# Side-chain edits to a minibinder against glutaredoxin

The binder covers a mostly helical surface of glutaredoxin, where aromatic and aliphatic side chains lie among amides, lysines and an arginine. It is a 91-residue minibinder that meets this surface with two helices.

Target sequence: MIYKLSKDNCPYCNQLEGYLKTKNMQKYNKHIVSVHKEKDPEKYNELVEKGNVLSLPVLMREDGTVLTTGFNIQQINLMLKREFGE

Starting binder sequence: SRERREMERLIDEAFDALEALIDASNKAIEAAEQGRPYESKAAAVPASTVSALFLRQFKFFWKLENGEEITEEDLRRMREILAEMQRLASQ

The predicted pose of the binder on its target:
């Protein structure tokens, strides 16, 4: 299980959301918990501090390990494949 | 509508082409990490080009998700994007 950090008014966050809905990426959704700054600020701030997050969106582990930052389709696909092997 | 169904079809084909490009790129990265040769013209497409093509089609994906009207101009633009993705993926 990993976290997807996002917020309102974040074009790259919208792009990541759209990419994760595609037929070839939706299999990872069961492993991803969305943490949205405006909806869950307490958990959001906890993860931002743990990961030293400087920009959004982020895919990260609970322990603070950042897998991806921003919107890079190649990196997102590679890191999710390595993390969950599907 | 006819336009919405056609756009859905075009986007589905674009995601298939996109996946082929990403898979080729990932195979090249994995081979390089292991010190193995791997040659593919599709893998040589810059990551920025692949991302730009996704982003160009992304607005049409979002129009569908938001229930917005799909125009003939939208379809024409999407067909151009798809043709380029398929060309790069099949080289």
């Amino acid at each position: 299980m990993i976290y997807k950090l996002s917020k309102d008014n974040c074009p790259y966050c919208n792009q990541l959301e759209g990419y994760l809905k595609t037929k070839n990426m939706q299999k990872y959704n069961k492993h991803i918990v969305s943490v949205h700054k405006e909806k869950d600020p307490e958990k959001y701030n906890e993860l931002v501090e743990k990961g030293n997050v400087l920009s959004l969106p982020v895919l990260m582990r609970e322990d603070g390990t950042v897998l991806t930052t921003g919107f890079n389709i190649q990196q997102i696909n590679l890191m999710l494949k390595r993390e969950f092997g599907e | 509508s006819r336009e919405r169904r056609e756009m859905e079809r075009l986007i589905d084909e674009a995601f298939d082409a996109l996946e082929a490009l990403i898979d080729a790129s990932n195979k090249a990265i994995e081979a390089a990490e292991q010190g193995r040769p791997y040659e593919s013209k599709a893998a040589a497409v810059p990551a920025s080009t692949v991302s730009a093509l996704f982003l160009r089609q992304f607005k049409f994906f979002w129009k569908l998700e938001n229930g917005e009207e799909i125009t003939e101009e939208d379809l024409r633009r999407m067909r151009e994007i798809l043709a380029e993705m398929q060309r790069l993926a099949s080289q």

At the outset, binder L18, I22 and F54 lie against a hydrophobic patch formed by target Y19, F71 and I73. Acidic binder residues pair with target K21, K23 and R82. All structures and outcomes here are computed, and none has been confirmed by experiment. Each candidate is made from the best design so far, called the baseline, and compared with it.

## I22L + F54Y

If the binder takes on I22L + F54Y, its predicted engagement with the target is greatly enhanced. On helix 1, L22 keeps the contacts with target I73 and N77 and trades Y19 for Q74. On helix 2, Y54 retains the ring's packing and adds hydrogen bonds to the target backbone at Q15 and Y19. Binder E19 also gains polar links to target N77 and K81. Neither edit can be credited alone, and both enter the baseline.

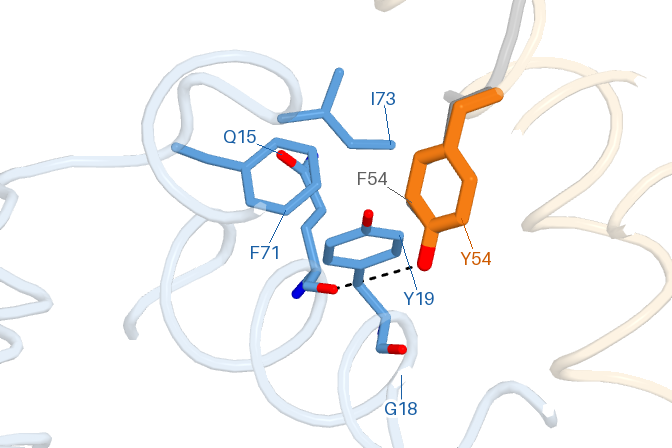
F54Y beside target Q15, G18, Y19, F71 and I73, with the old side chain gray, the new one orange and target residues blue. In every panel, a dashed line is a polar contact in that particular model; the discussion ignores those that don't recur across predictions.

## F15R + F58W

Assuming the binder acquires F15R + F58W, the complex is expected to be far less stable. In the baseline, F15 rests against target T22 and K23, and F58 against Q15 and G18. The candidate cannot be placed reliably on the target. Arginine may be repelled by K23, or tryptophan may be too bulky, but both explanations are inferences. The baseline stands.

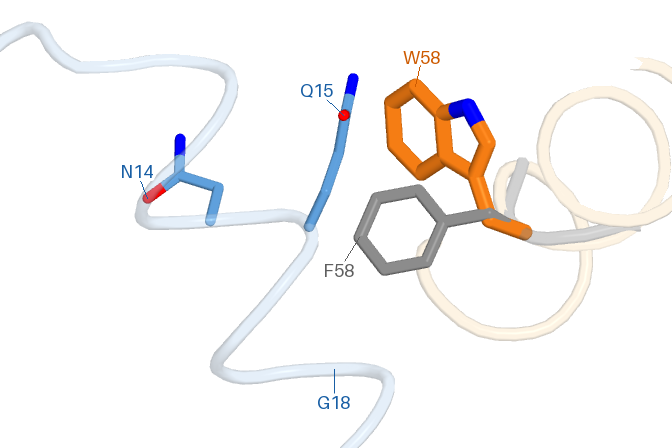
F58W overlaid on the baseline's pose, with target N14, Q15 and G18.

## L22Y + F61Y

The L22Y + F61Y candidate is predicted to bind much less tightly than the baseline. Binder L22 sits against target I73, Q74 and N77, while F61 covers G18 and K21. No dependable arrangement emerges for the two tyrosines. A rigid ring may fit poorly in the leucine's space, though the pair leaves the cause open. Neither edit is kept.

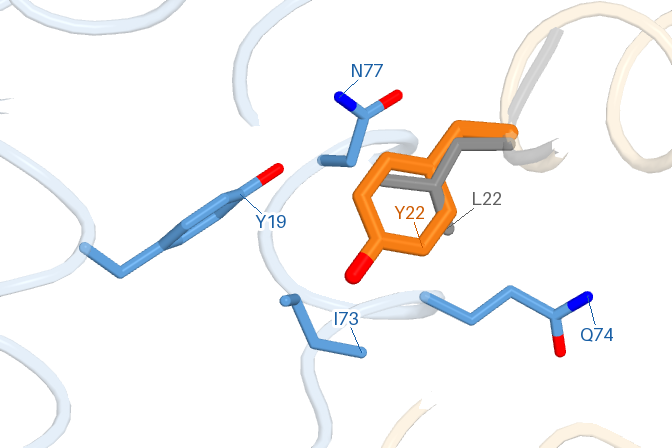
L22Y overlaid on the baseline's pose, with target Y19, I73, Q74 and N77.

## D12N + E30K

Introduce D12N + E30K and what you get is a steep decline in predicted binding. Neutral N12 loses the salt bridge to target K23. Binder E30 only grazes target L78 and R82, and K30 finds no lasting partner. Binder N26 and I29 also lose contact with L78. Both edits make helix 1 less negative opposite a basic surface, a plausible reason for the loss, and both are dropped.

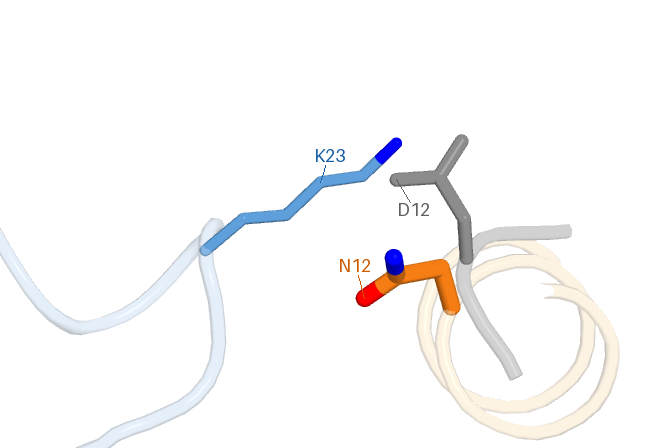
D12N beside target K23.

## I29K + Y54F

With I29K + Y54F, engagement is expected to be severely impaired. The edits put a charge where binder I29 meets target L78 and remove the hydroxyl of Y54, which hydrogen-bonds to the target backbone. The candidate's placement is too uncertain to show which change matters, and the baseline is unchanged.

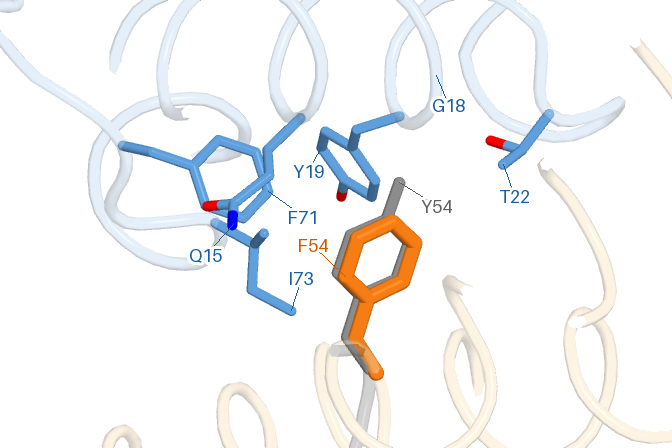
Y54F among target Q15, G18, Y19, T22, F71 and I73.

## S51Q

Assuming the binder acquires S51Q, the modelled complex is more stable. The short serine on helix 2 scarcely reaches target I73. Glutamine lies against both F71 and I73 and hydrogen-bonds to their backbone, so its length appears to bring a polar group within range of the main chain. Binder L22 also picks up target Y19, and binder A47 picks up Q74. S51Q joins the baseline.

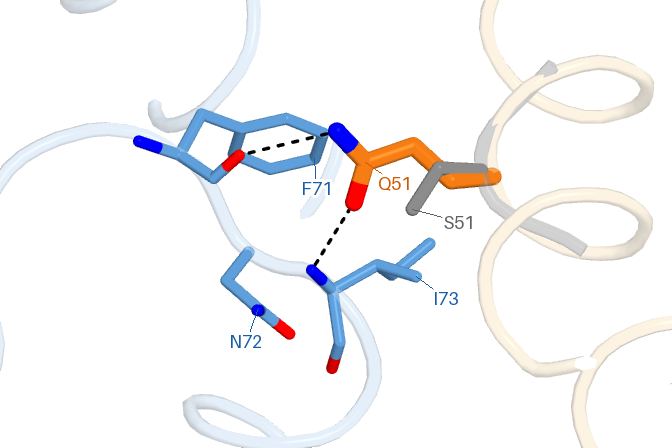
S51Q beside target F71, N72 and I73.

## F15D

The F15D candidate is predicted to bind more tightly than the baseline. Aspartate on helix 1 keeps the phenylalanine's contact with target T22 and its backbone hydrogen bond to N24, and adds a hydrogen bond to the backbone of K23. Binder D16 gains a bond to N24, although D12 loses its salt bridge and L22 its contact with target Y19. A small acid seems to suit this polar, lysine-bearing loop better than a ring does. F15D is carried forward.

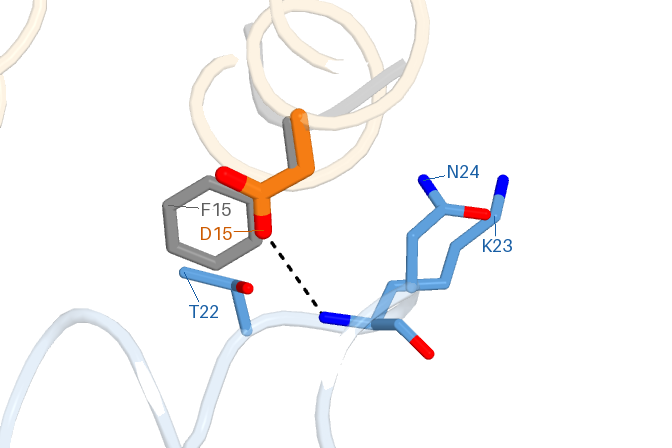
F15D beside target T22, K23 and N24.

## Y54F + F61Q

Introduce Y54F + F61Q and the result is an improvement in predicted binding. F54 gives up the tyrosine's hydrogen bonds but still covers target Y19, F71 and I73. Q61 exchanges packing against target G18 and K21 for a hydrogen bond to the G18 backbone, and binder D12 regains its salt bridge to K23. Both edits enter the baseline. The hydroxyl is dispensable here, which casts suspicion on I29K in the earlier pair, although that baseline differs.

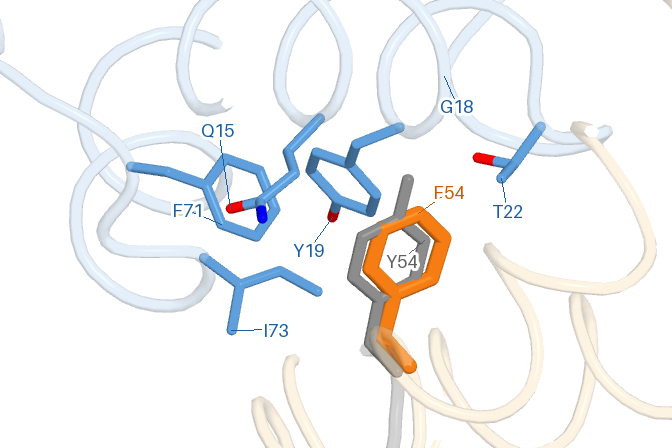
Y54F with target Q15, G18, Y19, T22, F71 and I73.

## W62K

If the binder takes on W62K, its engagement is expected to be preserved. Tryptophan on helix 2 touches target N14, whereas lysine makes no persistent contact. That packing appears to contribute little. With no clear gain, the baseline keeps W62.

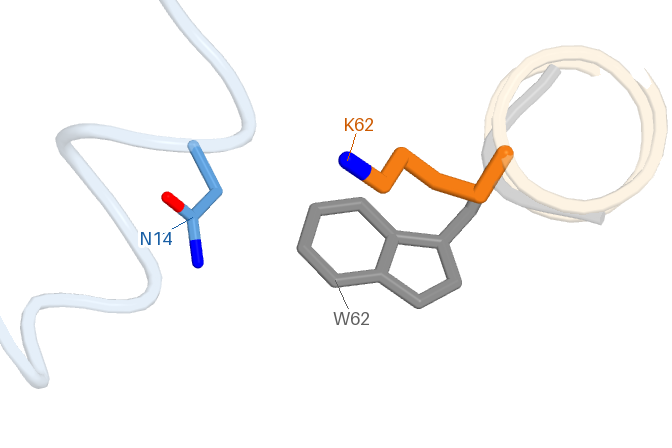
W62K beside target N14.

## L18H + D23I

With L18H + D23I, the complex is predicted to be less stable. Binder L18 spans target Y19 and I73, while the more polar histidine holds only Y19. Further along helix 1, isoleucine cannot replace the salt bridge from D23 to target K81. Binder L22 also loses Y19. Either the thinner packing or the missing charge pair could account for the decline, and neither edit is kept.

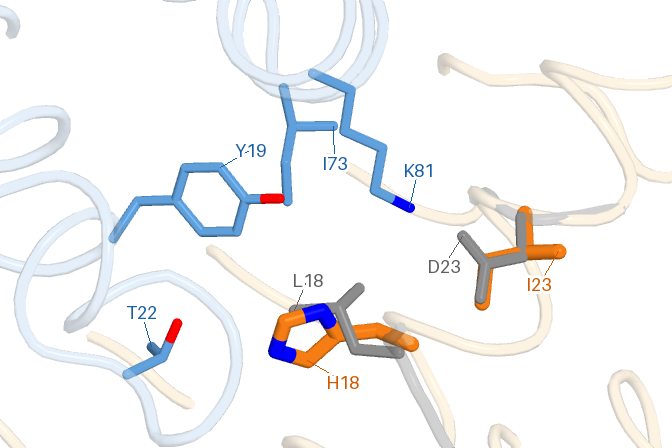
L18H + D23I with target Y19, T22, I73 and K81.

## D16T

The D16T candidate is expected to bind about as well as the baseline. Aspartate on helix 1 forms a salt bridge with target K23 and a hydrogen bond to N24, whereas threonine only hydrogen-bonds to K23. Binder D12 and D15 may supply enough negative charge near this loop to cover the loss. D16 stays.

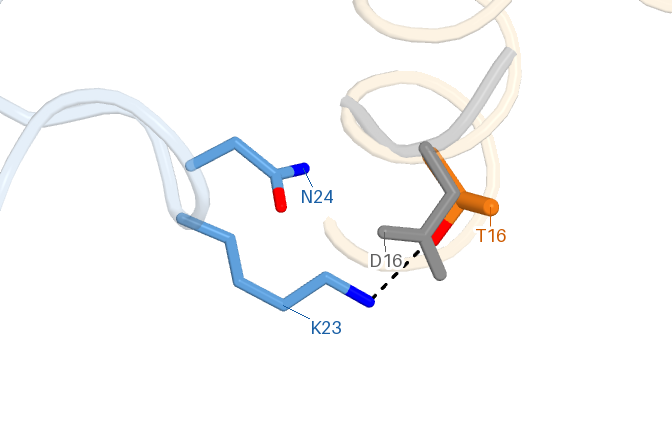
D16T beside target K23 and N24.

## D12W + S25H

Introduce D12W + S25H and you get no clear shift in predicted binding. W12 still leans on target K23 but forms no salt bridge, while H25 makes fuller contact with target Q74 than serine does. The two helix 1 changes may offset each other, or both may matter little. Neither is adopted.

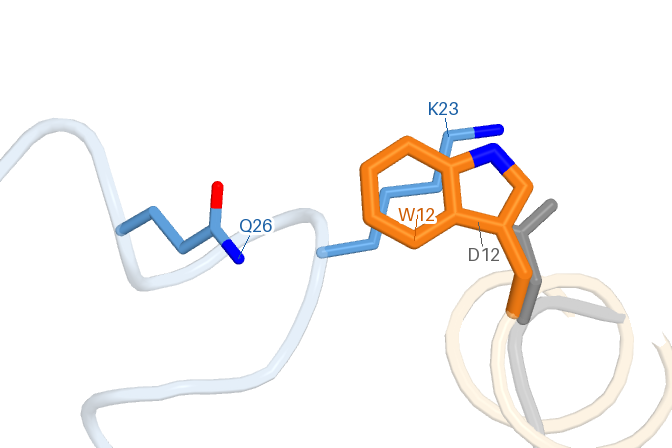
D12W beside target K23 and Q26.

## L22P + F54N

If the binder takes on L22P + F54N, its predicted engagement is badly impaired. Both original residues cover target Y19 and I73, and the candidate has no trustworthy bound arrangement. Proline tends to disrupt a helix, and asparagine replaces a broad nonpolar ring with a small amide, so either could undo the hydrophobic center. The baseline stands.

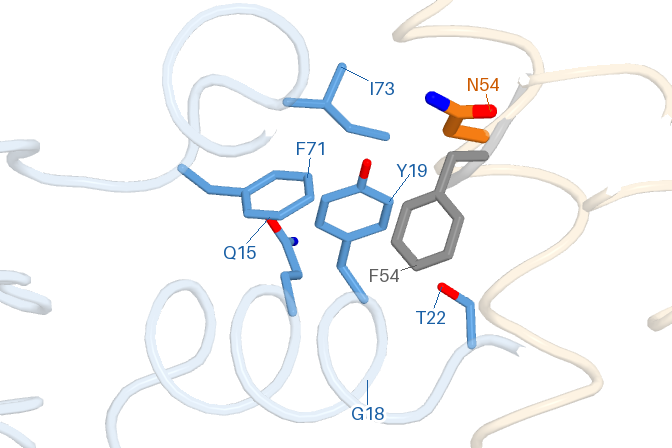
F54N overlaid on the baseline's pose, with target Q15, G18, Y19, T22, F71 and I73.

## L22F + F54I

Assuming the binder acquires L22F + F54I, the modelled complex is far less stable. F22 keeps target I73, Q74 and N77 but loses Y19, and I54 reaches only I73, losing Y19 and F71. Binder D15 and D16 also shed contacts with the target loop. Hydrophobic character alone seems insufficient, since a ring at 22 does not make up for the one removed at 54. Both edits are dropped.

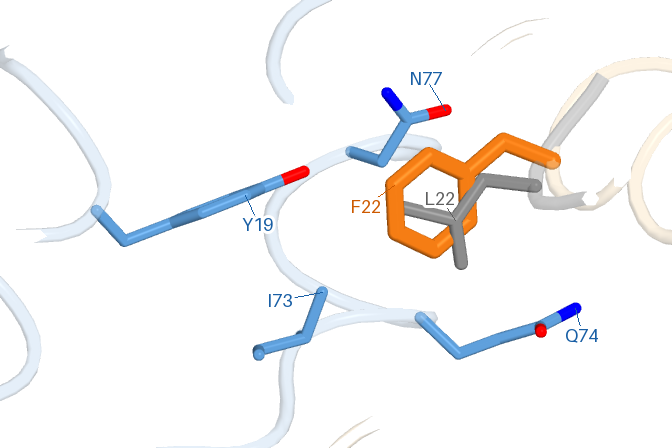
L22F among target Y19, I73, Q74 and N77.

## I29T + F58S

The I29T + F58S candidate is predicted to bind about as tightly as the baseline. T29 only brushes target L78 and Q74, and S58 gives up the ring's contacts with target N14, Q15 and G18. Meanwhile binder F54 gains target G18 and T22, and W62 gains E17, which may compensate. The smaller residues are tolerated but not carried forward.

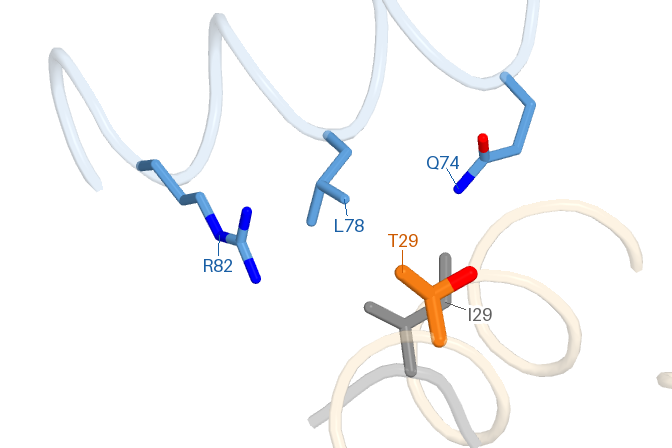
I29T beside target Q74, L78 and R82.

## E39Y

Introduce E39Y and predicted binding stays much the same. The position lies in a binder loop, and neither glutamate nor tyrosine holds a contact with the target, which fits the neutral result. The baseline keeps E39.

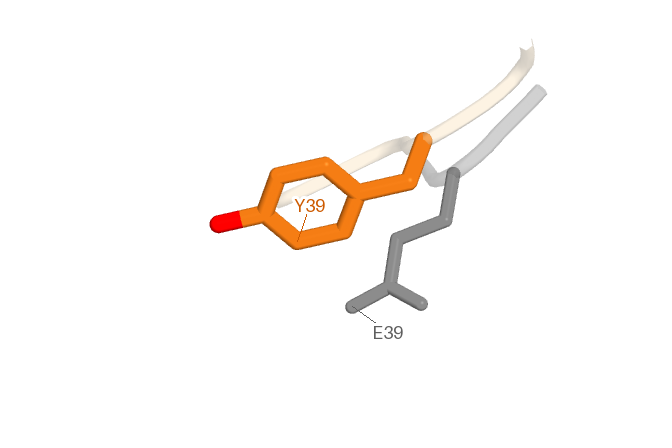
E39Y, with no target residue near enough to be drawn.

## N26I + A47T

With N26I + A47T, engagement is expected to be preserved. On helix 1, I26 replaces a hydrogen bond to target N77 with packing and keeps L78. On helix 2, T47 adds a hydrogen bond to target Q74. Binder E19 loses its links to target N77 and K81, while E30 gains a salt bridge to K81. The exchanges appear to balance, and the baseline is unchanged.

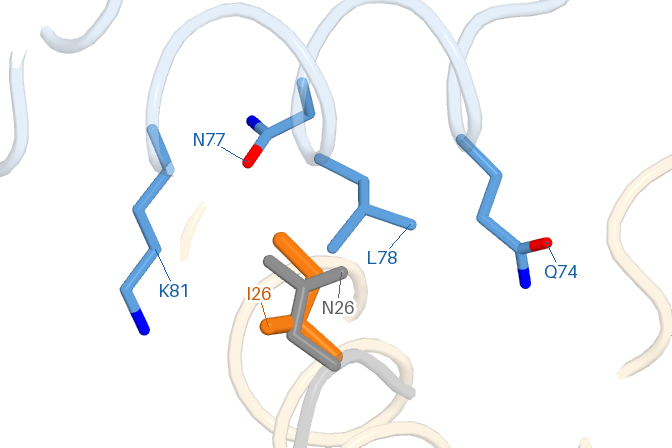
N26I among target Q74, N77, L78 and K81.

## D23L + F54V

Assuming the binder acquires D23L + F54V, the complex is predicted to be much less stable. L23 loses the salt bridge to target K81, and V54 retains only I73 of the hydrophobic patch. Binder F58 picks up target Y19 and F71, apparently without making good the loss, and L18 loses I73. Valine is probably too short for this site, though the missing charge may contribute. Neither edit is kept.

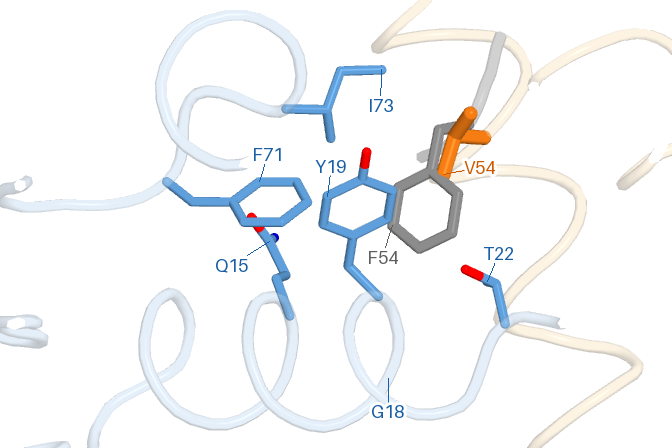
F54V among target Q15, G18, Y19, T22, F71 and I73.

## F54I + F58N

The F54I + F58N candidate is expected to bind far less tightly than the baseline. It removes two helix 2 rings, one over target Y19, F71 and I73 and the other over N14, Q15 and G18, and it yields no reliable placement. Since a small polar residue at 58 is tolerated in I29T + F58S, the loss of F54 is the likelier cause. The baseline stands.

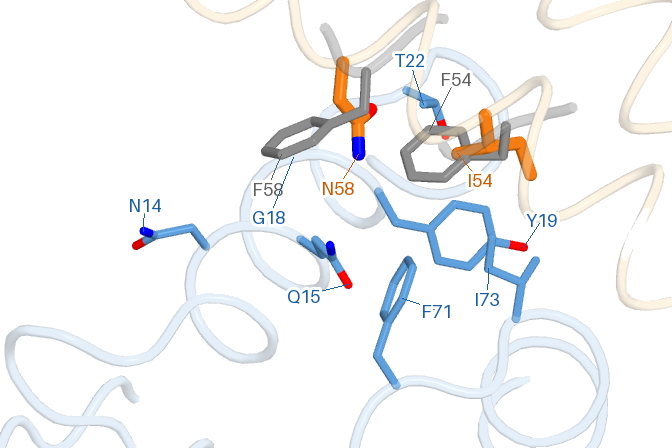
F54I + F58N with target N14, Q15, G18, Y19, T22, F71 and I73.

## F15D + I22L + S51Q + F61Q

The best design is the baseline established by Y54F + F61Q, and its predicted binding is far better than that of the starting binder. It carries F15D + I22L + S51Q + F61Q, with position 54 back at phenylalanine.

Final binder sequence: SRERREMERLIDEADDALEALLDASNKAIEAAEQGRPYESKAAAVPASTVQALFLRQFKFQWKLENGEEITEEDLRRMREILAEMQRLASQ

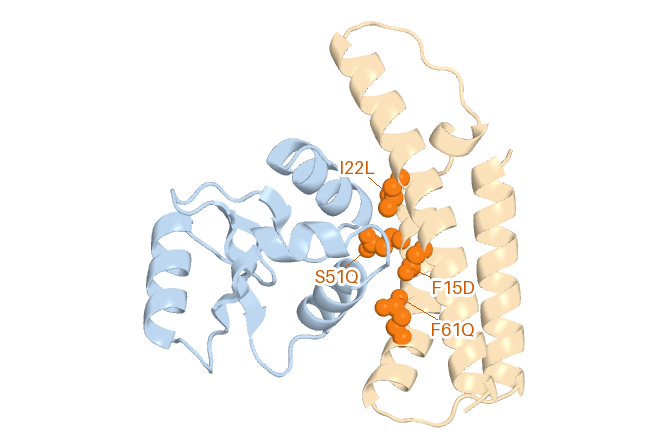
The whole final complex, with the target pale blue, the binder pale orange and the side chains that differ from the start as orange spheres.

## What this target wants from a binder

The predictions favor a hydrophobic center over target Y19, F71 and I73, built from leucines at binder positions 18 and 22 and phenylalanine or tyrosine at 54. Around it they favor polar side chains that reach the target backbone: glutamine at 51, aspartate at 15 and, on the evidence of a paired edit, glutamine at 61.

They also favor an acidic helix 1 opposite target K23, K81 and R82, although the salt bridges from binder 12 and 16 can each be given up in some candidates. Binder positions 25, 26, 39, 47 and 62 accept the substitutions tried, and 29 and 58 accept small polar residues.

The changes to avoid are a smaller, nonaromatic residue at 54, a ring or proline at 22, histidine at 18, a hydrophobic replacement for D23, and added positive charge at 15, 29 or 30. Each of these warnings rests on paired edits, and the one at 54 has the most consistent support.